Student: An alanine in a target loop meets side chains from both the first and fourth helices of this 92-residue minibinder. The target is the bacterial sulfur reduction protein DsrE.

Its sequence is: MNVLLIINDPPYGTERCYNALRLAGALLKRSPENTVTVFLMADAVIAARRGQKVPEGYYSLERMLGRVLAGKGSVLLCGTCMDARGMTTEEMVAGAARSTMDELAAATEAADKVLVF

The binder starts as: SRLESAVLIVRYAIDDGGDDYLSKAVKRQYESRLSAVERALERGDLRGVERQLRGIRDLARRQERRDPKNAKHYERLAELALRAAREARRAQ

Here is the predicted structure of the unmutated complex.
Amino acid sequence: MNVLLIINDPPYGTERCYNALRLAGALLKRSPENTVTVFLMADAVIAARRGQKVPEGYYSLERMLGRVLAGKGSVLLCGTCMDARGMTTEEMVAGAARSTMDELAAATEAADKVLVF
Amino acid sequence: SRLESAVLIVRYAIDDGGDDYLSKAVKRQYESRLSAVERALERGDLRGVERQLRGIRDLARRQERRDPKNAKHYERLAELALRAAREARRAQ
């Protein structure tokens, strides 16, 4: 099953990034046949920035994105959203890729399920 | 750094990377090489980092016939980390 997760909300201000990435991890673990694409746009692109420091015992969106990538998931970043925020791909978790609305549209057409957070 | 991020993802993949039950010796070889990468990174020894990452890549390539899906994944992650290591060395 091909699942696209689109995340709009800023990191840590709500639980939506956390819940989306928790679902991504669970989907990847359920079956080797599952594919998960995480598309970060708007303020959600900030979740992929390296160097996040969280209190011990708190979740880290940086680590959760790393585990998605380690679990064979894909992480795509809205390029214009990063540009508007002065962010570069080099500042992001390794393996997260700069992407476009055209690529989001193609991923939407190819997905079996699309969930928006 | 981007290199540190890439190495951490390799760590996650080896620690969480599922079931290598048919080749426990191979998992130990990945773990050994990765520990050497991490130690080299702590020392700032970027040539050592590259050398050990090439070791992980080569180990993954040797596993392709037996376990092609996992082998390709580990190779891809090692290549990502190698690109980041070469980038870091050129920035010095």

How is each replacement in the binder judged?

Tutor: Against the best design so far, which changes only when a variant beats it. Structures and outcomes alike are computed, with nothing measured in a lab.

Student: The first trial pairs Ser5Asn with Asp16Ser. Ser5 rests against target Arg50 and Ala94, hydrogen-bonding to the latter's backbone, while Asp16 forms a salt bridge with target Arg67. Is this an upgrade or a downgrade?

Tutor: A predicted downgrade, with no reliable placement on the target. Crowding at position 5 or losing the salt bridge could be responsible.

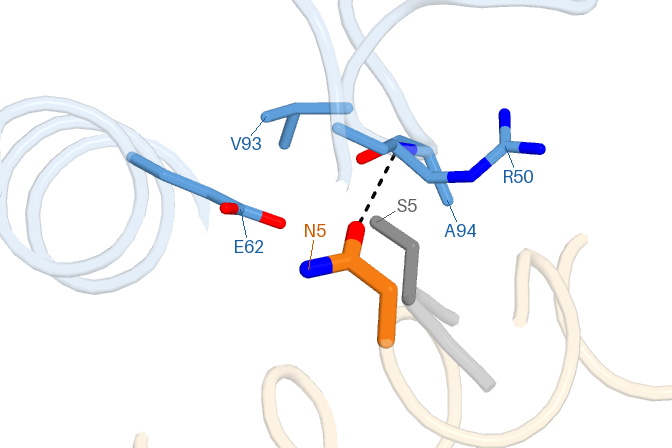
Ser5Asn near target Arg50 and Ala94, with the old side chain gray, the new one orange and target residues blue. In every panel, a dashed line is a polar contact in that particular model; a bond that most other predictions lack is treated as absent in the text.

Student: His73, in the fourth helix, hydrogen-bonds to the backbone of target Ala70 and leans on target Lys72. Would His73Asn tighten or loosen the grip?

Tutor: Neither, by prediction. Asparagine keeps both contacts, its amide probably standing in for a ring nitrogen. Other contacts shift: binder Arg76 gains a hydrogen bond to target Leu69's backbone, while binder Asn70 loses its bond to target Lys72.

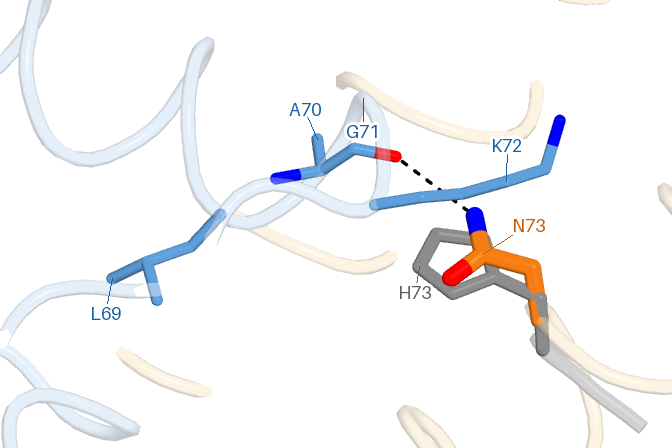
His73Asn beside target Leu69, Ala70 and Lys72.

Student: Suppose I drop His73Glu, which replaces that same histidine. Would I miss a better binder?

Tutor: No, predicted binding declines, and the pose becomes uncertain. A charged glutamate cannot donate a hydrogen bond to a backbone carbonyl, which may be what histidine and asparagine supply.

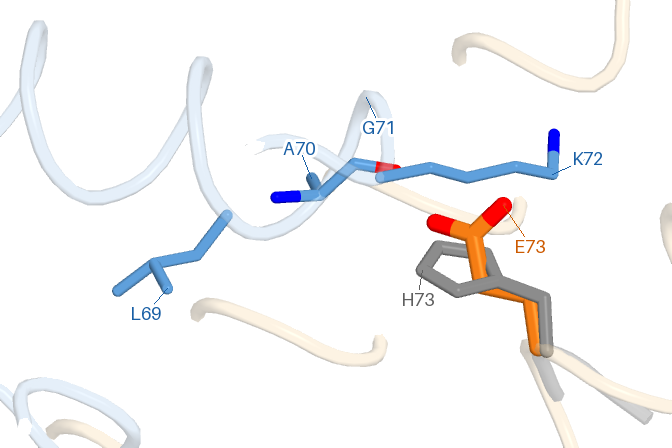
His73Glu laid onto the earlier pose, near target Ala70 and Lys72.

Student: Ala13, in the first helix, sits against target Ala70. Is Ala13Met a step up or down?

Tutor: A sideways move in the predictions. Methionine only grazes Ala70, so its extra length seems to buy no packing, though binder His73 gains a hydrogen bond to target Lys72's backbone.

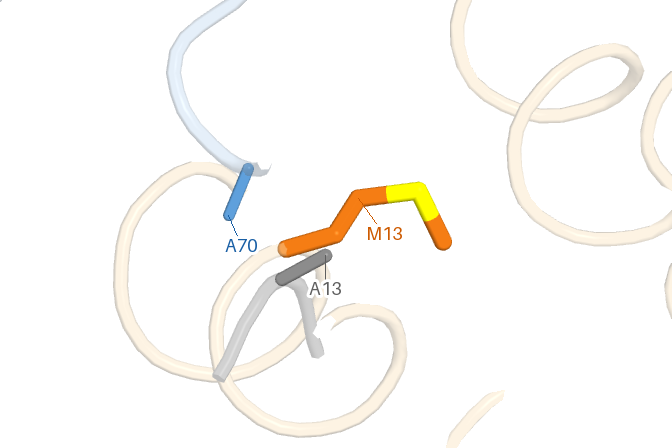
Ala13Met beside target Ala70.

Student: Leu80 covers target Ala94 and Gly95. Would Leu80Pro strengthen or weaken the hold?

Tutor: The modelled hold weakens, leaving no dependable pose. Proline lacks leucine's reach and a backbone NH, so it may both remove packing and distort the fourth helix.

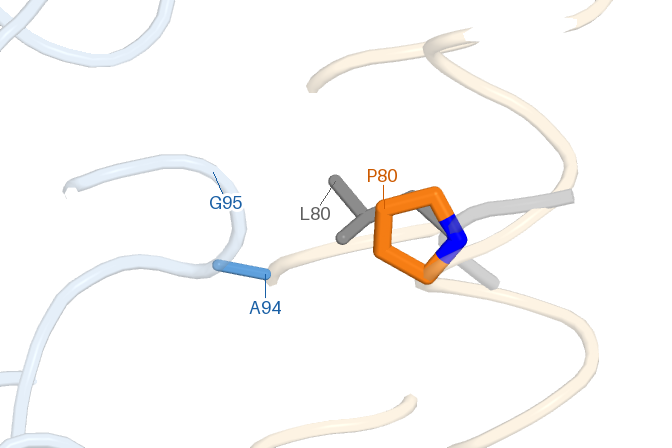
Leu80Pro with target Ala94 and Gly95.

Student: Arg2 hydrogen-bonds to target Thr89's backbone but lies near the like charge of target Arg50. Would skipping Arg2Asn mean missing an improvement?

Tutor: No, it is expected to bind about the same. Asparagine settles against Arg50, but binder Ser1 loses its backbone hydrogen bond to that residue. Relief from repulsion may offset the lost bonds.

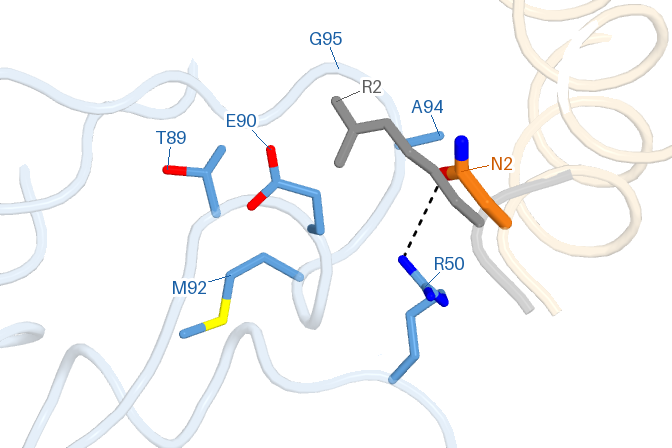
Arg2Asn near target Arg50, Thr89 and Glu90.

Student: Ser5Glu replaces the serine bonded to target Ala94, next to target Arg50. Upgrade or downgrade?

Tutor: A computed downgrade, without a trustworthy pose. Pairing with Arg50 sounds attractive, but glutamate probably fits poorly and cannot donate serine's hydrogen bond.

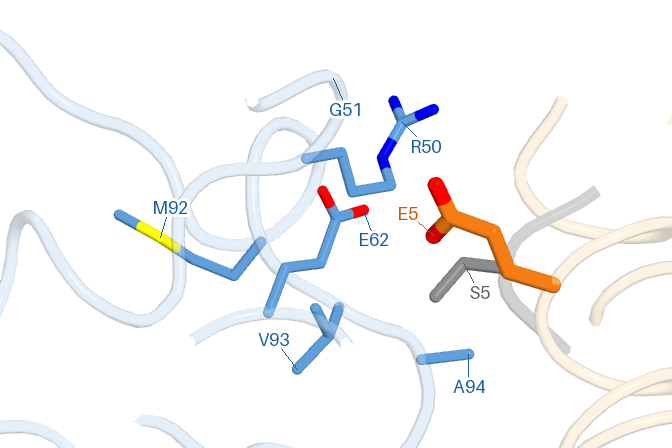
Ser5Glu among target Arg50, Glu62 and Ala94.

Student: Asp16 pairs with target Arg67, and binder Lys69 hydrogen-bonds to target Pro32's backbone. Would Asp16Arg with Lys69Trp tighten or loosen the grip?

Tutor: Loosen it, the prediction says, and no clear arrangement emerges. Arginine may repel Arg67, and tryptophan may forfeit the backbone bond, but their effects cannot be separated.

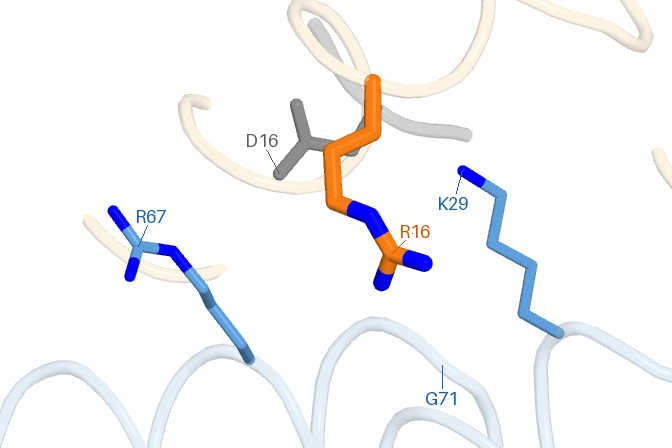
Asp16Arg near target Lys29, Arg67 and Gly71.

Student: Tyr12 lies across Gly66 and Arg67 of the target's helix. If I leave out Tyr12Glu, do I lose a better binder?

Tutor: No, predicted binding is about level. Glutamate merely brushes target Gly66, Arg67 and Ala70, and binder Asp16 loses its salt bridge. Apparently neither the ring nor that bridge is essential here.

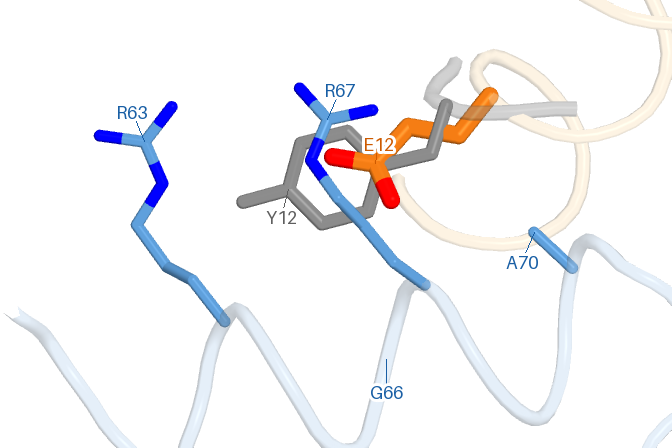
Tyr12Glu with target Gly66, Arg67 and Ala70.

Student: Glu87, in the fourth helix, has no lasting contact with the target. Is Glu87Asn an upgrade or a downgrade?

Tutor: A predicted upgrade, so it displaces the starting sequence as the best design so far. Asparagine makes no lasting contact either, and binder Ser1 loses its bond to target Arg50. The contacts don't explain the gain.

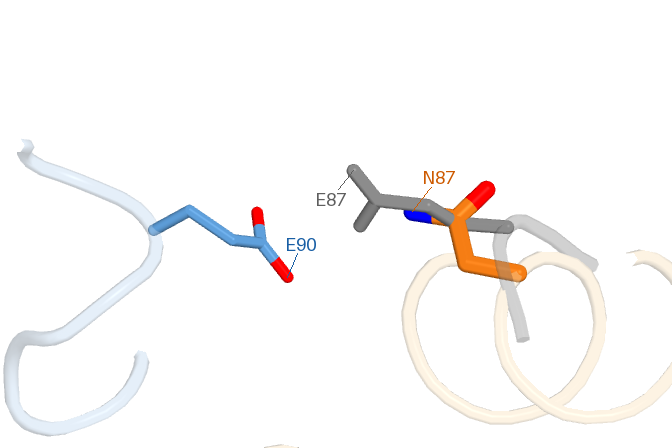
Glu87Asn with target Glu90.

Student: With Asn87 in place, Ala13Met again replaces the alanine facing target Ala70. Tighter or looser?

Tutor: Far looser in the prediction, with no convincing placement. Why the same replacement is tolerated before and costly now is unclear, but a neutral result evidently need not transfer between backgrounds.

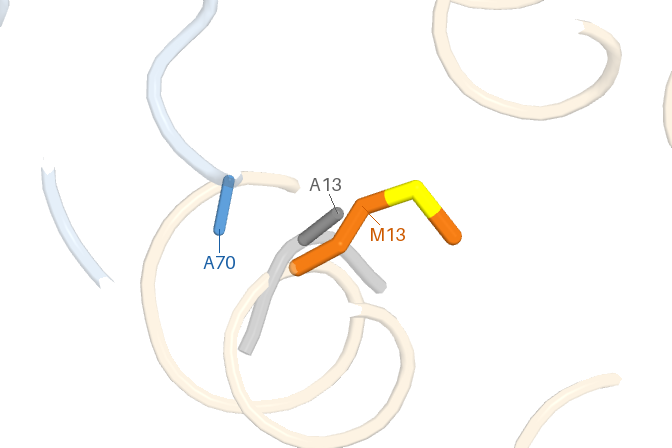
Ala13Met next to target Ala70.

Student: Arg2 now touches target Arg50, Glu90 and Ala94, forms a salt bridge with Glu90, and hydrogen-bonds to the target backbone at Thr89, Glu90 and Met92. Would dropping Arg2Leu cost me a better binder?

Tutor: Yes, keep it; predicted binding improves, and it carries forward. Leucine gives up those polar bonds but nestles against Arg50 and Ala94. It plausibly removes the repulsion from Arg50 while offering nonpolar packing. Asparagine also removes the charge, without a gain, though in an earlier background.

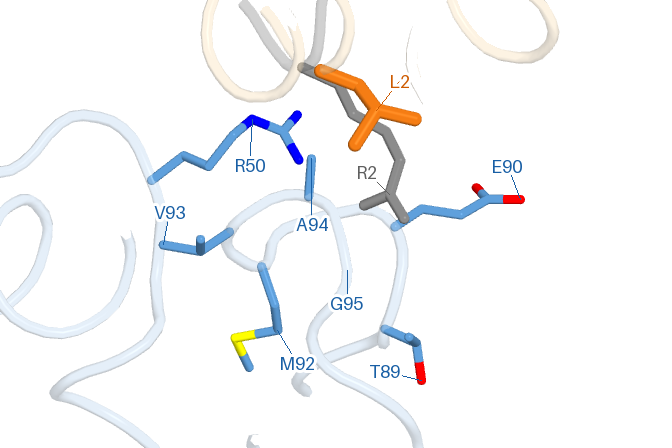
Arg2Leu among target Arg50, Glu90 and Ala94.

Student: Ile9 fits among target Gly66, Leu69, Ala70 and Ala94, while Tyr12 covers target Gly66 and Arg67. Is Ile9Gln with Tyr12Leu a step up or down?

Tutor: A large predicted step down, with the pose unresolved. Since position 12 tolerates glutamate earlier, I suspect the polar glutamine in a nonpolar patch, but neither replacement is isolated.

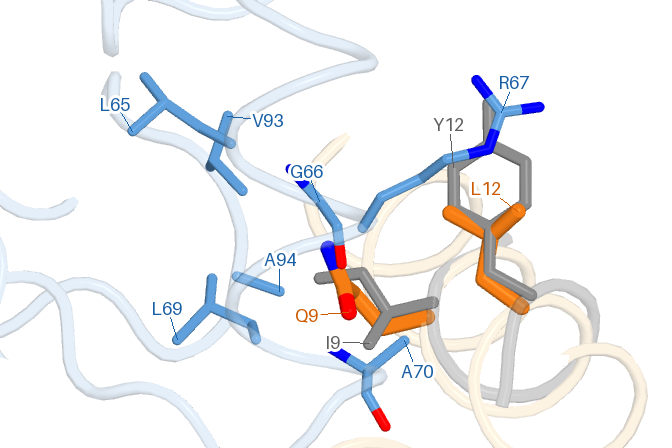
Ile9Gln and Tyr12Leu laid onto the earlier pose, near target Gly66, Arg67, Leu69 and Ala94.

Student: Neither Leu8 in the first helix nor Gly17 in the following loop consistently touches the target. Would Leu8Glu with Gly17Ile tighten or loosen the grip?

Tutor: Tighten it greatly, by prediction, and both join the best design so far. Glu8 just reaches target Arg63, Ile17 makes no steady contact, and binder Lys69 now rests on target Lys72. Charge attraction or a changed binder loop might help, but neither replacement can claim the credit alone.

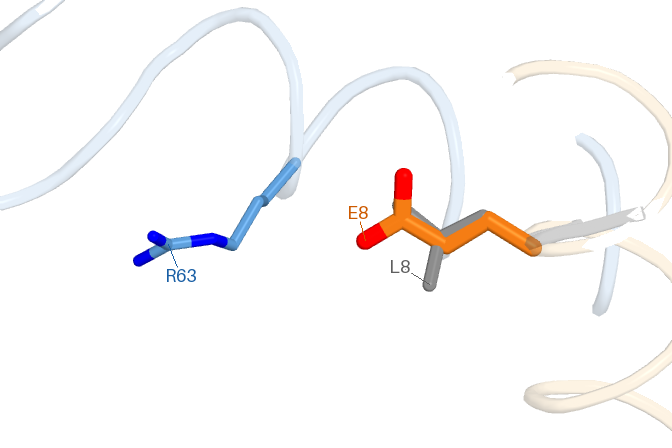
Leu8Glu with target Arg63.

Student: His73 still bonds to target Ala70's backbone and touches target Lys72. Would I miss an improvement by omitting His73Leu?

Tutor: No, computed binding falls sharply, and no reliable pose remains. Leucine and glutamate both fare poorly where asparagine is tolerated, suggesting this position needs a hydrogen-bond donor.

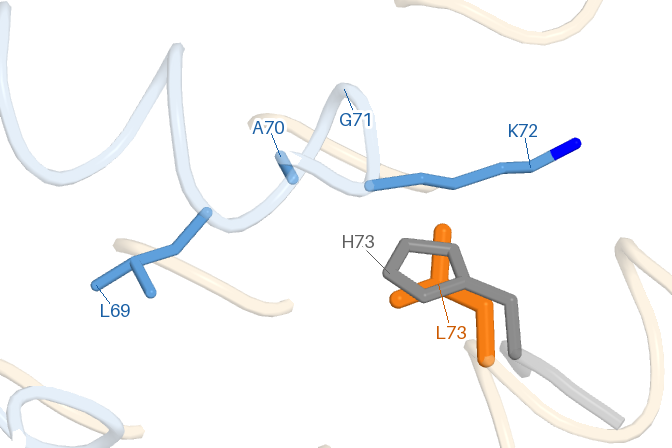
His73Leu beside target Ala70 and Lys72.

Student: Ser5 retains its hydrogen bond to target Ala94's backbone. Is Ser5Ile an upgrade or a downgrade?

Tutor: A severe predicted downgrade, with the binder's placement in doubt. Isoleucine has no hydroxyl, and its branched side chain probably crowds the target loop.

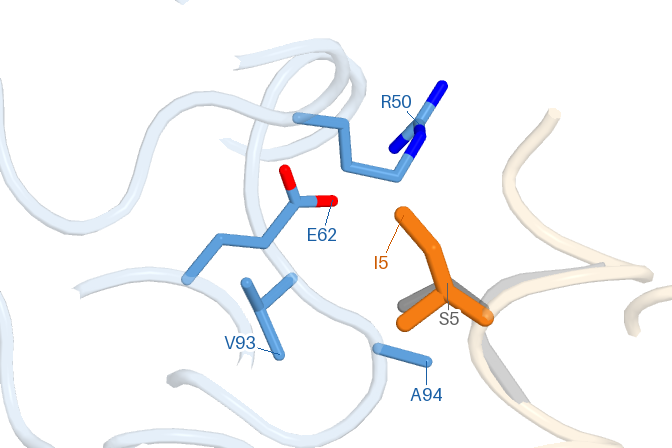
Ser5Ile laid onto the earlier pose, near target Arg50, Val93 and Ala94.

Student: Glu8 skims target Arg63, while binder Lys69 bonds to target Pro32 and leans on target Lys72. Would Glu8Gln with Lys69Gly strengthen or weaken the hold?

Tutor: Weaken it, as modelled. Neither new residue keeps a target contact, although binder His73 gains a hydrogen bond to target Leu69's backbone. Lost charge attraction, lost lysine contacts or glycine loosening the helix could each contribute.

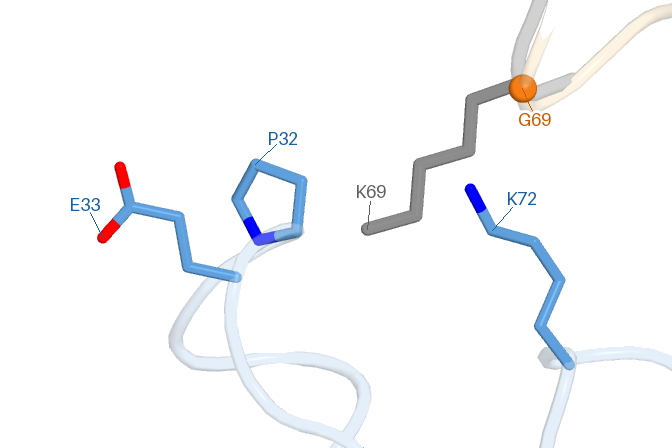
Lys69Gly near target Pro32, Glu33 and Lys72.

Student: Ser5Trp also replaces the serine bonded to target Ala94. Would passing it over mean missing a better binder?

Tutor: No, it is predicted to bind far worse, with no settled pose. Every larger residue tried here comes with a decline, consistent with a tight space suited to a small hydrogen-bond donor.

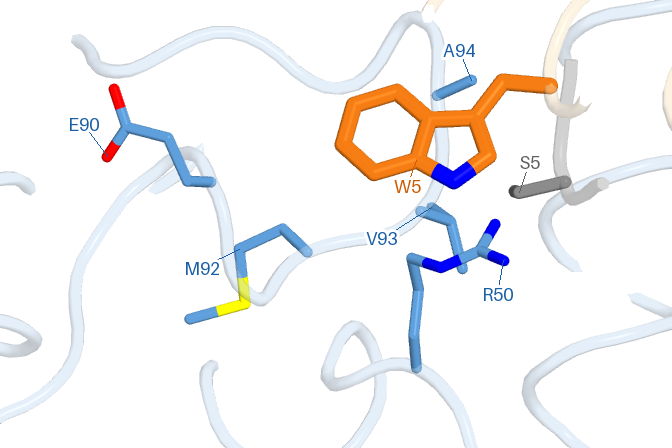
Ser5Trp among target Arg50, Met92 and Ala94.

Student: Ile9 contacts target Gly66, Leu69, Ala70 and Ala94. Would its isomer, in Ile9Leu, tighten or loosen the grip?

Tutor: The predicted grip loosens. Leucine loses Ala70 while keeping the others. Binder Ala13, Lys69 and Leu80 also lose their packing against target Ala70, Lys72 and Gly95, respectively. Moving the branch point seems to change how both helices sit.

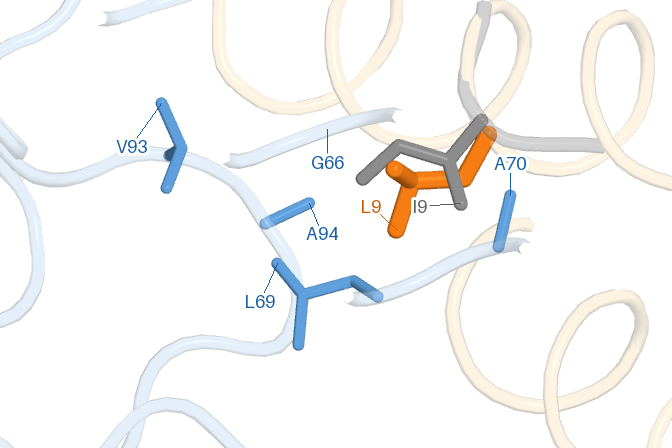
Ile9Leu with target Gly66, Leu69, Ala70 and Ala94.

Student: Which design comes out best overall?

Tutor: The one carrying Arg2Leu, Leu8Glu, Gly17Ile and Glu87Asn. It has a confidently modelled interface and is predicted to bind far better than the start.

Its sequence is: SLLESAVEIVRYAIDDIGDDYLSKAVKRQYESRLSAVERALERGDLRGVERQLRGIRDLARRQERRDPKNAKHYERLAELALRAARNARRAQ

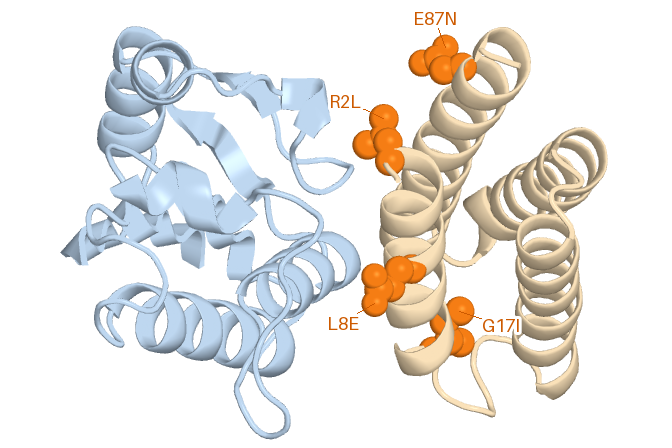
The whole final complex, with the target pale blue, the binder pale orange and side chains that differ from the start as orange spheres.

Student: So what does this target want from a binder?

Tutor: The predictions favor close nonpolar packing around target Gly66, Leu69, Ala70 and Ala94, bordered by hydrogen bonds to the target backbone. On the binder's first helix, that means isoleucine at 9, a small serine at 5 bonding to target Ala94, a compact alanine at 13, and leucine at 2 beside target Arg50. Tyr12 adds packing but appears more negotiable.

On the fourth helix, they favor a donor such as histidine or asparagine at 73 and leucine at 80 over target Ala94 and Gly95. Binder Lys69 and Asn70 add bonds to target Pro32 and Lys72, though neither is tested alone. Asn87 and the pairing of Glu8 with Ile17 are also favored, despite little direct contact.

They argue against bulk at 5 or 13, a side chain unable to donate a hydrogen bond at 73, proline at 80, and even a modest change of shape at 9.